# Reading a minibinder's interface with an Orenia glycosyl transferase

The starting design is an 83-residue minibinder that rests two helices against a family 2 glycosyl transferase from Orenia, or possibly one domain of it.

Target sequence: MDYNVKISLIISVYKSMNFLDLVLQSVGLQSYNNFEVIIAEDNDSDKMKEFINEQRKKYNFSIQHVSHPDIGVRKCKILNDAIKISQGQFLVFIDGDCILHKNFLREYAKYQKLNYCLYGRRVMLDEDITNILLETKDISQLSLLKLFRTNSSHLEEGIYLPWFRLNLRAKNVAIKGCNFGISKEDMYKINGFDEDYKNLTIGEDDDIKWRLKEAGIKFKSLRNKAVQYHLFHKRKDRSDIYEENFKLYQKKKSKNQYFCDNGLVKQ

Starting binder: GDDDDEEIADMEQTLEDLENFYTDLMALYHAHPNDPPRARRRLRAMLRLGLGRIYTIRRALRNLGVVLPPFDPGEDVDKLDGD

In silico complex, binder last:
Amino acid sequence: MDYNVKISLIISVYKSMNFLDLVLQSVGLQSYNNFEVIIAEDNDSDKMKEFINEQRKKYNFSIQHVSHPDIGVRKCKILNDAIKISQGQFLVFIDGDCILHKNFLREYAKYQKLNYCLYGRRVMLDEDITNILLETKDISQLSLLKLFRTNSSHLEEGIYLPWFRLNLRAKNVAIKGCNFGISKEDMYKINGFDEDYKNLTIGEDDDIKWRLKEAGIKFKSLRNKAVQYHLFHKRKDRSDIYEENFKLYQKKKSKNQYFCDNGLVKQ
Amino acid sequence: GDDDDEEIADMEQTLEDLENFYTDLMALYHAHPNDPPRARRRLRAMLRLGLGRIYTIRRALRNLGVVLPPFDPGEDVDKLDGD
């Protein structure tokens, strides 16, 4: 089997260089080597630019950086900017707070295929283990066995099972914007992320899911293959943003405009 | 063919890792009998999940003609303390 596809690993970040430092450490340990990293910064920070320049000295993989002014959260726009500069045939999206299993990219490379969107899950690390990782700057402290004595959740997502090509259960598709992959060609079939969505929620996952489905793209789970660990952070209440984005989502679905106007190519 | 041989080797390595993980997890469960009920329920749930996946992999390998050594899970997961 030839796993020679070039992957563009697109990492969405806002301000947290400490989390990104741990994430890039896990990228440096990947068993798959044919990839580039693109940091999609929803901000325009001199500190982030300096940090990324230092990271380039540590690692053998290419790191590209796209940014834009901080005039509100525009995750869909910065993700599209990352797609436009990507050099890989296959795109993988993660958040800058998700530590990767050493075979994460290999599993995406193994199963990548035109007309398929691949998606995975994540273990939810608790605050205490997250603080240990941040203080030690050493992801080797992380093991699934140790997590059982913590308040971390979704630990079953941390079991690595690479042979599950023989998946025996059909499941309802639930894409997480922090763990999915798709060919660049297929992402262009829907014109990428819809930049009409403001802030977080819906635009980076639920909206992508229905639009890909309408374009005839199939879904395959990489649960227990493309394993990742989400670093703890306190969540802000986004219920009013969610309701606004949900209304927009329903409006777009009612028109069945799965190829969005405000995407990779402006209509 | 060669791709089947690589798949089998990958499955065998995964099985070994999962069986070792299961054994370590069972040992962890018994090493901490006074853990809160929530923590013990999590360990039992993972033991059940892990055991099921071990047998699934073993069945798949046997269907491919692979001869496997026996796996001893130790105590019956369903008879562990019900805390």
């Amino acid at each position: 089997m030839d796993y020679n596809v070039k992957i563009s690993l697109i990492i969405s970040v806002y301000k947290s260089m400490n989390f990104l430092d741990l994430v890039l450490q896990s990228v440096g340990l990947q068993s798959y080597n044919n990839f580039e990293v693109i940091i999609a910064e929803d901000n325009d920070s001199d500190k982030m630019k300096e940090f990324i320049n230092e990271q380039r000295k540590k690692y053998n993989f290419s790191i590209q950086h796209v940014s834009h002014p901080d005039i509100g959260v525009r995750k869909c726009k910065i993700l599209n900017d990352a797609i436009k500069i990507s050099q890989g045939q296959f795109l993988v999206f993660i958040d800058g707070d998700c530590i990767l299993h050493k075979n994460f990219l290999r599993e995406y490379a193994k199963y990548q295929k035109l007309n398929y969107c691949l998606y995975g899950r994540r273990v939810m690390l608790d605050e205490d283990i997250t603080n240990i990782l941040l203080e030690t700057k050493d992801i080797s402290q992380l093991s699934l066995l140790k997590l059982f004595r913590t308040n971390s959740s979704h630990l079953e997502e941390g079991i690595y099972l690479p042979w599950f090509r023989l998946n025996l259960r059909a499941k309802n598709v639930a894409i997480k914007g922090c763990n999915f992959g798709i060919s660049k060609e297929d992402m262009y079939k829907i014109n990428g992320f819809d930049e009409d969505y403001k802030n977080l929620t819906i635009g980076e996952d639920d909206d992508i899911k229905w639009r890909l489905k309408e374009a005839g793209i199939k879904f395959k789970s990489l649960r227990n293959k493309a394993v990742q660990y989400h670093l703890f952070h306190k969540r802000k209440d986004r219920s009013d943003i969610y309701e606004e984005n949900f209304k927009l989502y329903q409006k777009k679905k009612s028109k069945n405009q799965y190829f969005c106007d405000n995407g990779l190519v402006k209509q | 063919g060669d791709d089947d041989d690589e798949e089998i080797a990958d499955m065998e390595q995964t099985l070994e890792d999962l069986e070792n993980f299961y054994t370590d997890l069972m040992a962890l469960y018994h090493a901490h009998p006074n853990d809160p009920p929530r923590a013990r329920r999590r360990l039992r749930a993972m033991l059940r999940l892990g055991l099921g996946r071990i047998y699934t992999i073993r069945r798949a390998l046997r269907n491919l003609g692979v001869v496997l050594p026996p796996f001893d899970p130790g105590e019956d997961v369903d008879k562990l303390d019900g805390d």

The binder's first helix runs from target Trp163 to a hydrophobic patch of Leu144, Leu145 and Phe148. Its connecting loop meets target Arg149, and its second helix returns across target Phe148 and Ile159. Every structure and binding effect described here is computed, not measured. Each round is compared with the baseline, the best design so far.

## Asp3 to Thr

Problem: Binder Asp3, early in the first helix, has no lasting contact with the target. Is the Thr3 variant predicted to bind worse?

Solution: No, about equally, so the baseline stays. Threonine finds no steady partner either, which probably explains the tie. Elsewhere, binder Thr14 loses touch with target Leu161.

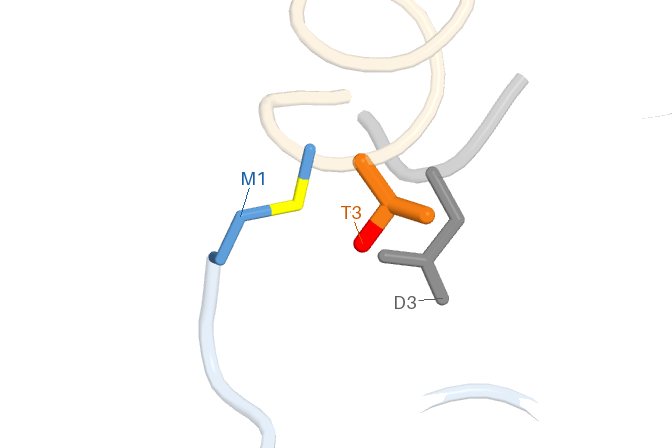
Asp3 to Thr with target Met1, showing the old side chain in gray, the new one in orange and the target residue in blue. Here and below, any dashes link polar atoms that lie close in one sampled model; the text goes by what most predictions agree on, which may be fewer bonds.

## Met46 to Phe

Problem: Binder Met46, in the second helix, nestles among target Phe148, Leu155, Glu156 and Ile159. Would Phe make it bind any differently?

Solution: No, essentially no differently in the prediction, and Met46 stays. The ring reaches the same residues, suggesting that either large hydrophobic side chain fits. Binder Arg42 loses its hydrogen bond to target Thr150, and binder Leu49 its packing against target Glu156.

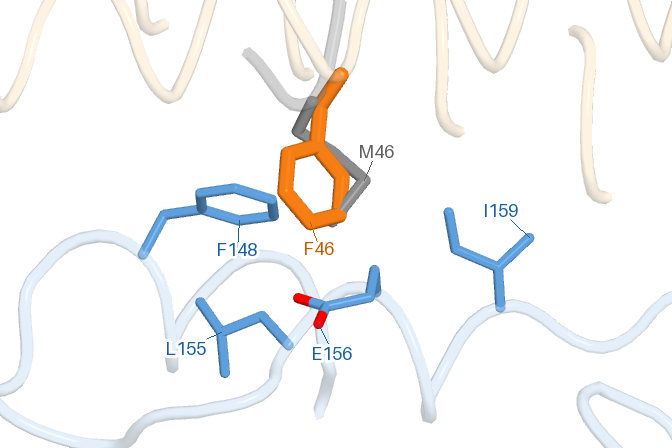
Met46 to Phe with target Phe148, Leu155, Glu156 and Ile159.

## Arg42 to Ile and Leu43 to Ile

Problem: In the binder's second helix, Arg42 hydrogen-bonds to the backbone of target Thr150 and Ser152 and touches Leu155. Binder Leu43 leans on target Phe148. Can a variant with Ile at both positions out-bind the baseline?

Solution: No, it is predicted to fall short, and the pair is dropped. No reliable pose emerges. Nonpolar Ile42 may sit poorly beside the target loop's polar backbone, but this round alone cannot separate the substitutions.

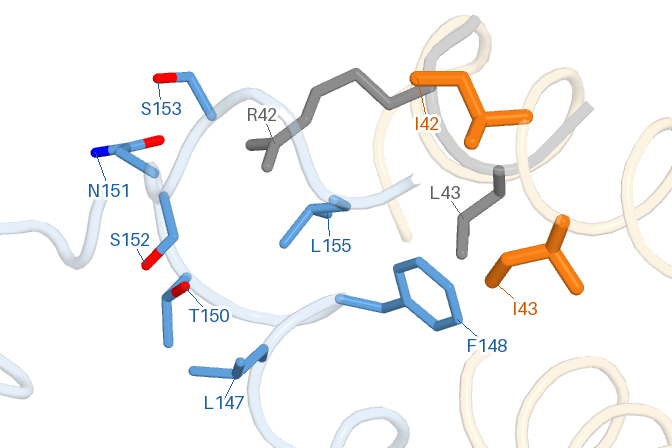
Arg42 to Ile and Leu43 to Ile with target Phe148, Thr150, Ser152 and Leu155.

## Leu43 to Ile

Problem: Binder Leu43 lies against target Phe148. Does changing it alone to Ile improve binding?

Solution: Yes, as modelled, and Ile43 joins the baseline. It still meets Phe148, and its different branching may fit the ring better. The gain comes although binder Leu49 eases off target Glu156 and binder Arg53 loses its hydrogen bond to target Asn224. This points to Ile42 as the previous round's liability.

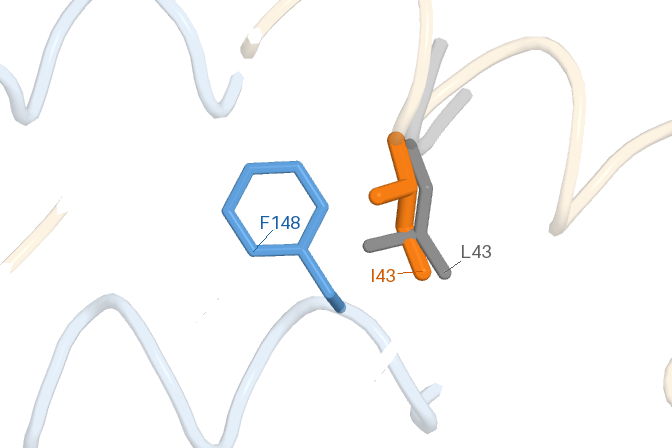
Leu43 to Ile with target Phe148.

## Leu49 to His

Problem: Binder Leu49, in the second helix, now only grazes target Glu156 and Ile159. If the His49 variant were built, would it beat the baseline at binding?

Solution: Probably not; it is expected to fall short, so Leu49 stays. Histidine just brushes Ile159. Its polarity may suit that neighbor less, though such faint contacts explain little.

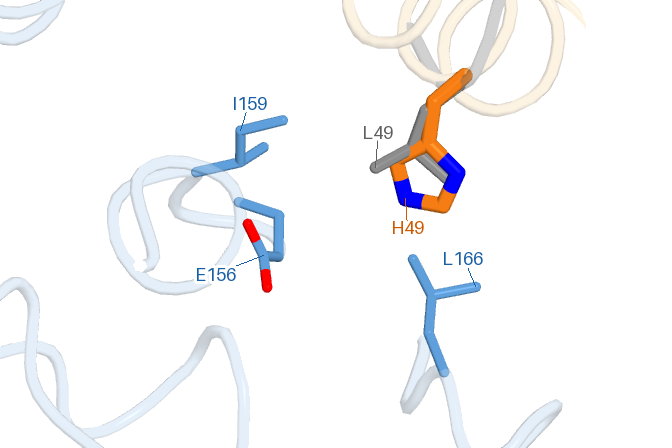
Leu49 to His with target Glu156, Ile159 and Leu166.

## Asp10 to Glu

Problem: Binder Asp10, in the first helix, scarcely reaches target Arg106. At a best estimate, does Glu strengthen, weaken or preserve binding?

Solution: It strengthens binding, by this computed estimate, and Glu10 is kept. It forms salt bridges with target Arg106 and Lys110 and rests on Pro162. The extra methylene probably brings the carboxylate within reach of those positive charges, outweighing repulsion from nearby target Glu107.

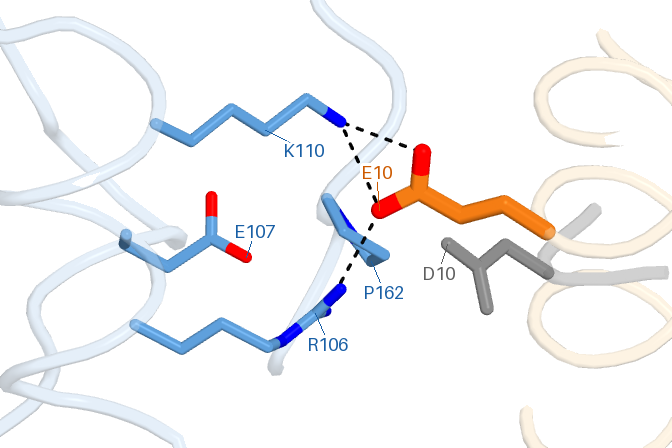
Asp10 to Glu with target Arg106, Glu107, Lys110 and Pro162.

## Leu25 to His

Problem: Binder Leu25, in the first helix, covers target Leu145 and Phe148. Is the His25 variant going to bind worse?

Solution: Yes, far worse by prediction, so Leu25 remains. The variant cannot be placed with confidence. Burying a polar ring against this oily patch is the likely cost.

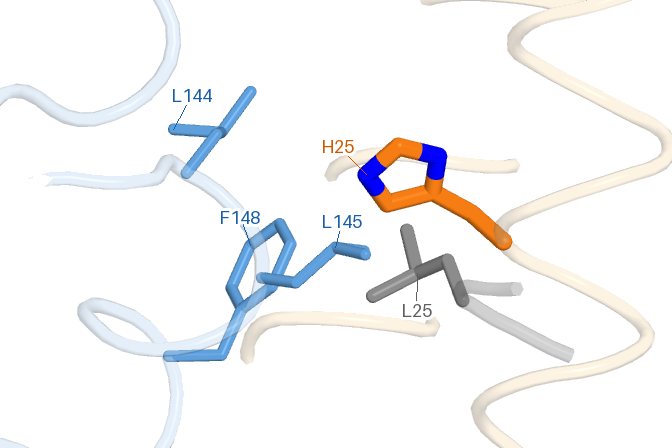
Leu25 to His with target Leu144, Leu145 and Phe148.

## Asp24 to Leu

Problem: Binder Asp24, in the first helix, touches target Leu145. Would Leu leave the design binding any differently?

Solution: Yes, it is predicted to bind far more weakly, and Asp24 is retained. Pairing two leucines sounds favorable, but no dependable pose results, and the original contact does not explain the loss.

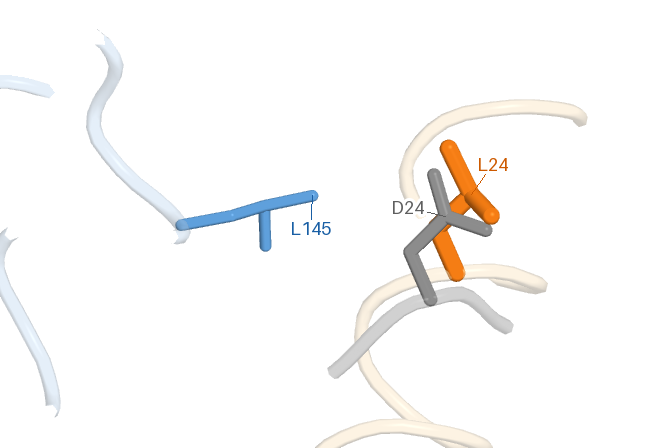
Asp24 to Leu with target Leu145.

## Thr14 to Lys and Asp35 to Glu

Problem: Binder Thr14, in the first helix, sits against target Leu161 and Pro162. Asp35, in the binder's loop, forms a salt bridge with target Arg149. Can the variant with Lys14 and Glu35 out-bind the baseline?

Solution: No, its predicted binding falls far short, and neither substitution is kept. The pose is uncertain. Lysine may crowd a hydrophobic spot, or glutamate may misalign the salt bridge; either or both could be responsible.

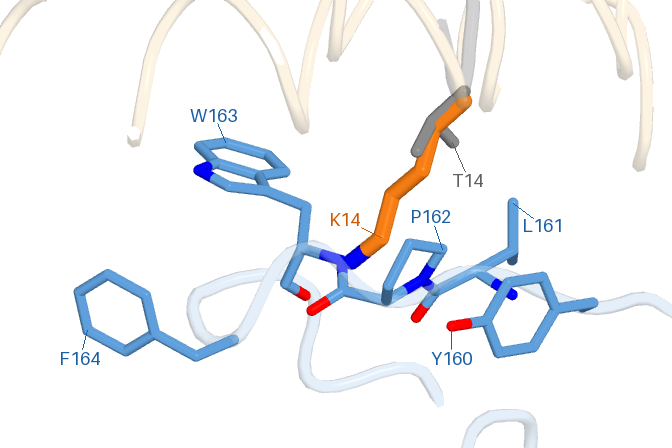
Thr14 to Lys, overlaid on the baseline's pose, with target Leu161, Pro162 and Trp163.

## Asp24 to Tyr

Problem: Binder Asp24 still lies against target Leu145. Does Tyr here improve binding?

Solution: No, it makes predicted binding much worse, and Asp24 stays. Again there is no trustworthy pose. With both Leu and Tyr faring badly, small size or negative charge may matter here.

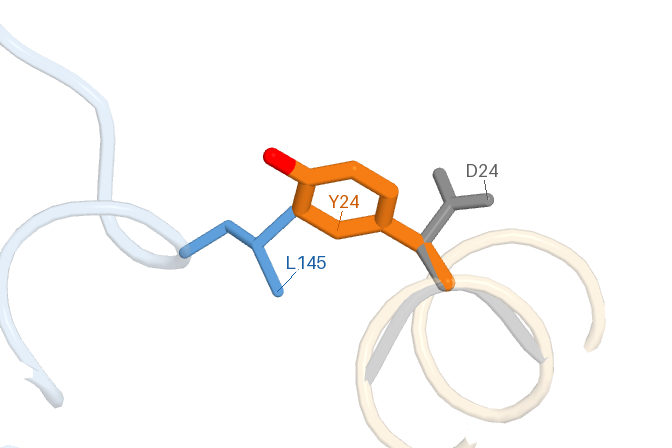
Asp24 to Tyr, overlaid on the baseline's pose, with target Leu145.

## Gly50 to Leu

Problem: Binder Gly50, in the second helix, makes no consistent target contact. Assuming the Leu50 variant were built, would it bind better than the baseline?

Solution: Most likely yes, according to the prediction, and Leu50 is carried forward. Its side chain settles against target Ile159, probably filling a gap. Leucine also favors a helix more than glycine does, which may help.

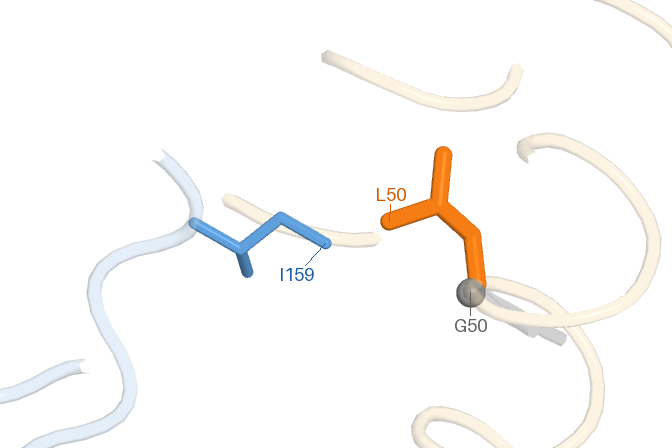
Gly50 to Leu with target Ile159.

## Phe21 to Trp

Problem: Binder Phe21, in the first helix, spans target Leu144, Leu145 and Phe148. What is the best estimate: does Trp strengthen, weaken or preserve binding?

Solution: It weakens binding greatly, as computed, so Phe21 stays. Tryptophan keeps the leucines but misses Phe148, while binder Arg42 loses its hydrogen bond to target Leu147 and its contact with Leu155. The larger ring likely disturbs a close fit.

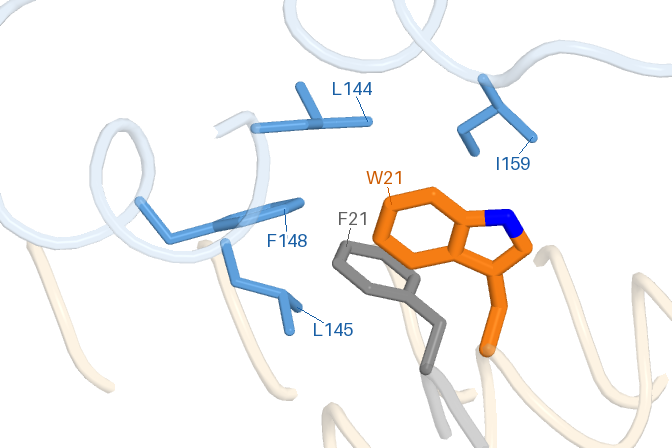
Phe21 to Trp with target Leu144, Leu145, Phe148 and Ile159.

## Arg42 to Gln

Problem: Binder Arg42 now hydrogen-bonds to the backbone of target Leu147, Phe148, Thr150 and Ser152, and lies along Phe148 and Leu155. Is the Gln42 variant going to bind worse?

Solution: No, about equally in the prediction, and Arg42 remains. Glutamine keeps only the packing against Phe148, so the hydrogen bonds appear dispensable. Isoleucine's earlier trouble may instead reflect its branched shape or lack of polarity.

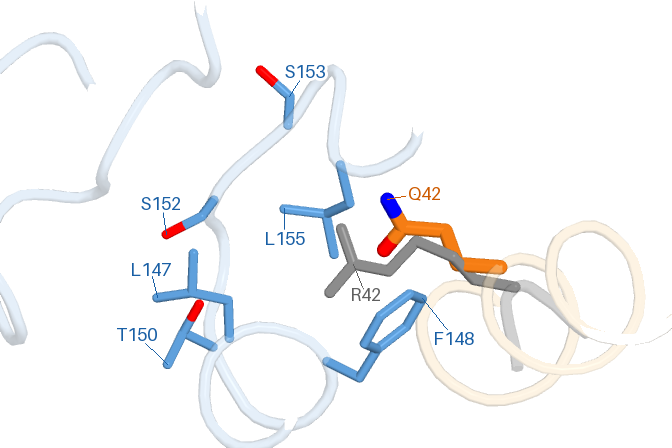
Arg42 to Gln with target Leu147, Phe148, Thr150, Ser152 and Leu155.

## Asp35 to Asn

Problem: Binder Asp35 pairs its charge with target Arg149. Would Asn, similar in size but neutral, make the design bind any differently?

Solution: Yes, more weakly as modelled, so Asp35 is kept. Asparagine holds no steady contact. Binder His32 also lets go of target Arg149, and binder Leu28 of target Leu145, suggesting that the salt bridge steadies this whole end of the interface.

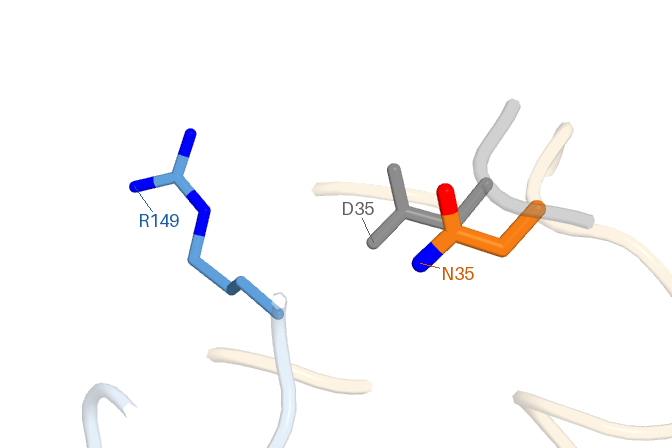
Asp35 to Asn with target Arg149.

## Ala39 to Ile and Leu49 to Tyr

Problem: In the binder's second helix, Ala39 skims target Phe148, and Leu49 lightly touches target Glu156 and Ile159. Can the variant with Ile39 and Tyr49 out-bind the baseline?

Solution: Yes, it is predicted to, and both are adopted. Ile39 presses against target Arg149, while Tyr49 only brushes target Ile159, Leu161 and Asn224. Binder Arg53 leaves target Leu161. Fuller packing at the edges may explain the gain, but neither substitution is tested alone.

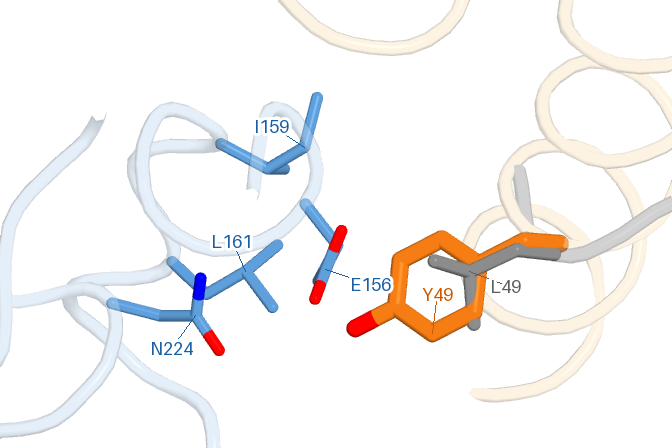
Leu49 to Tyr with target Glu156, Ile159, Leu161 and Asn224.

## What this target wants

The best design combines Asp10 to Glu, Ala39 to Ile, Leu43 to Ile, Leu49 to Tyr and Gly50 to Leu. It is predicted to bind far better than the start, with a confidently modelled interface.

Final binder: GDDDDEEIAEMEQTLEDLENFYTDLMALYHAHPNDPPRIRRRIRAMLRYLLGRIYTIRRALRNLGVVLPPFDPGEDVDKLDGD

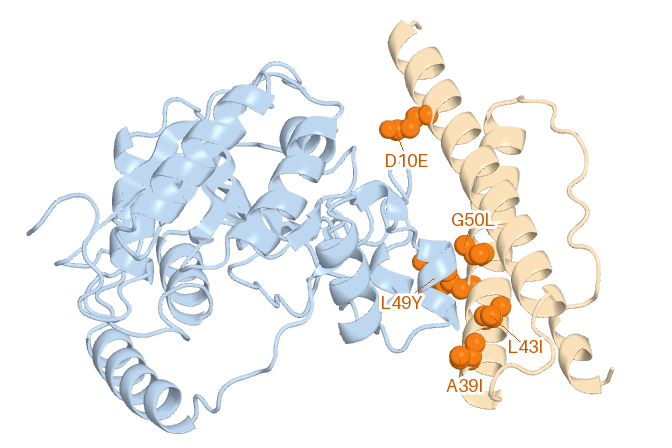
The final complex, with the target pale blue, the binder pale orange and side chains that differ from the start as orange spheres.

The predictions favor closely fitted hydrophobic side chains over target Leu145, Phe148 and Ile159: binder Phe21, Leu25, Ile43, Leu50 and either Met or Phe at 46. Binder Met11 and Ile57 cover target Trp163, though neither is varied.

Around that core, they favor binder Glu10 reaching target Lys110, binder Asp35 holding target Arg149, and binder Ile39 and Tyr49 as a pair. Binder position 42 accepts a long polar side chain, Arg or Gln.

On the binder, they disfavor Trp at 21, Leu or Tyr in place of Asp24, His at 25 or 49, neutral Asn at 35, Lys14 combined with Glu35, and probably Ile at 42.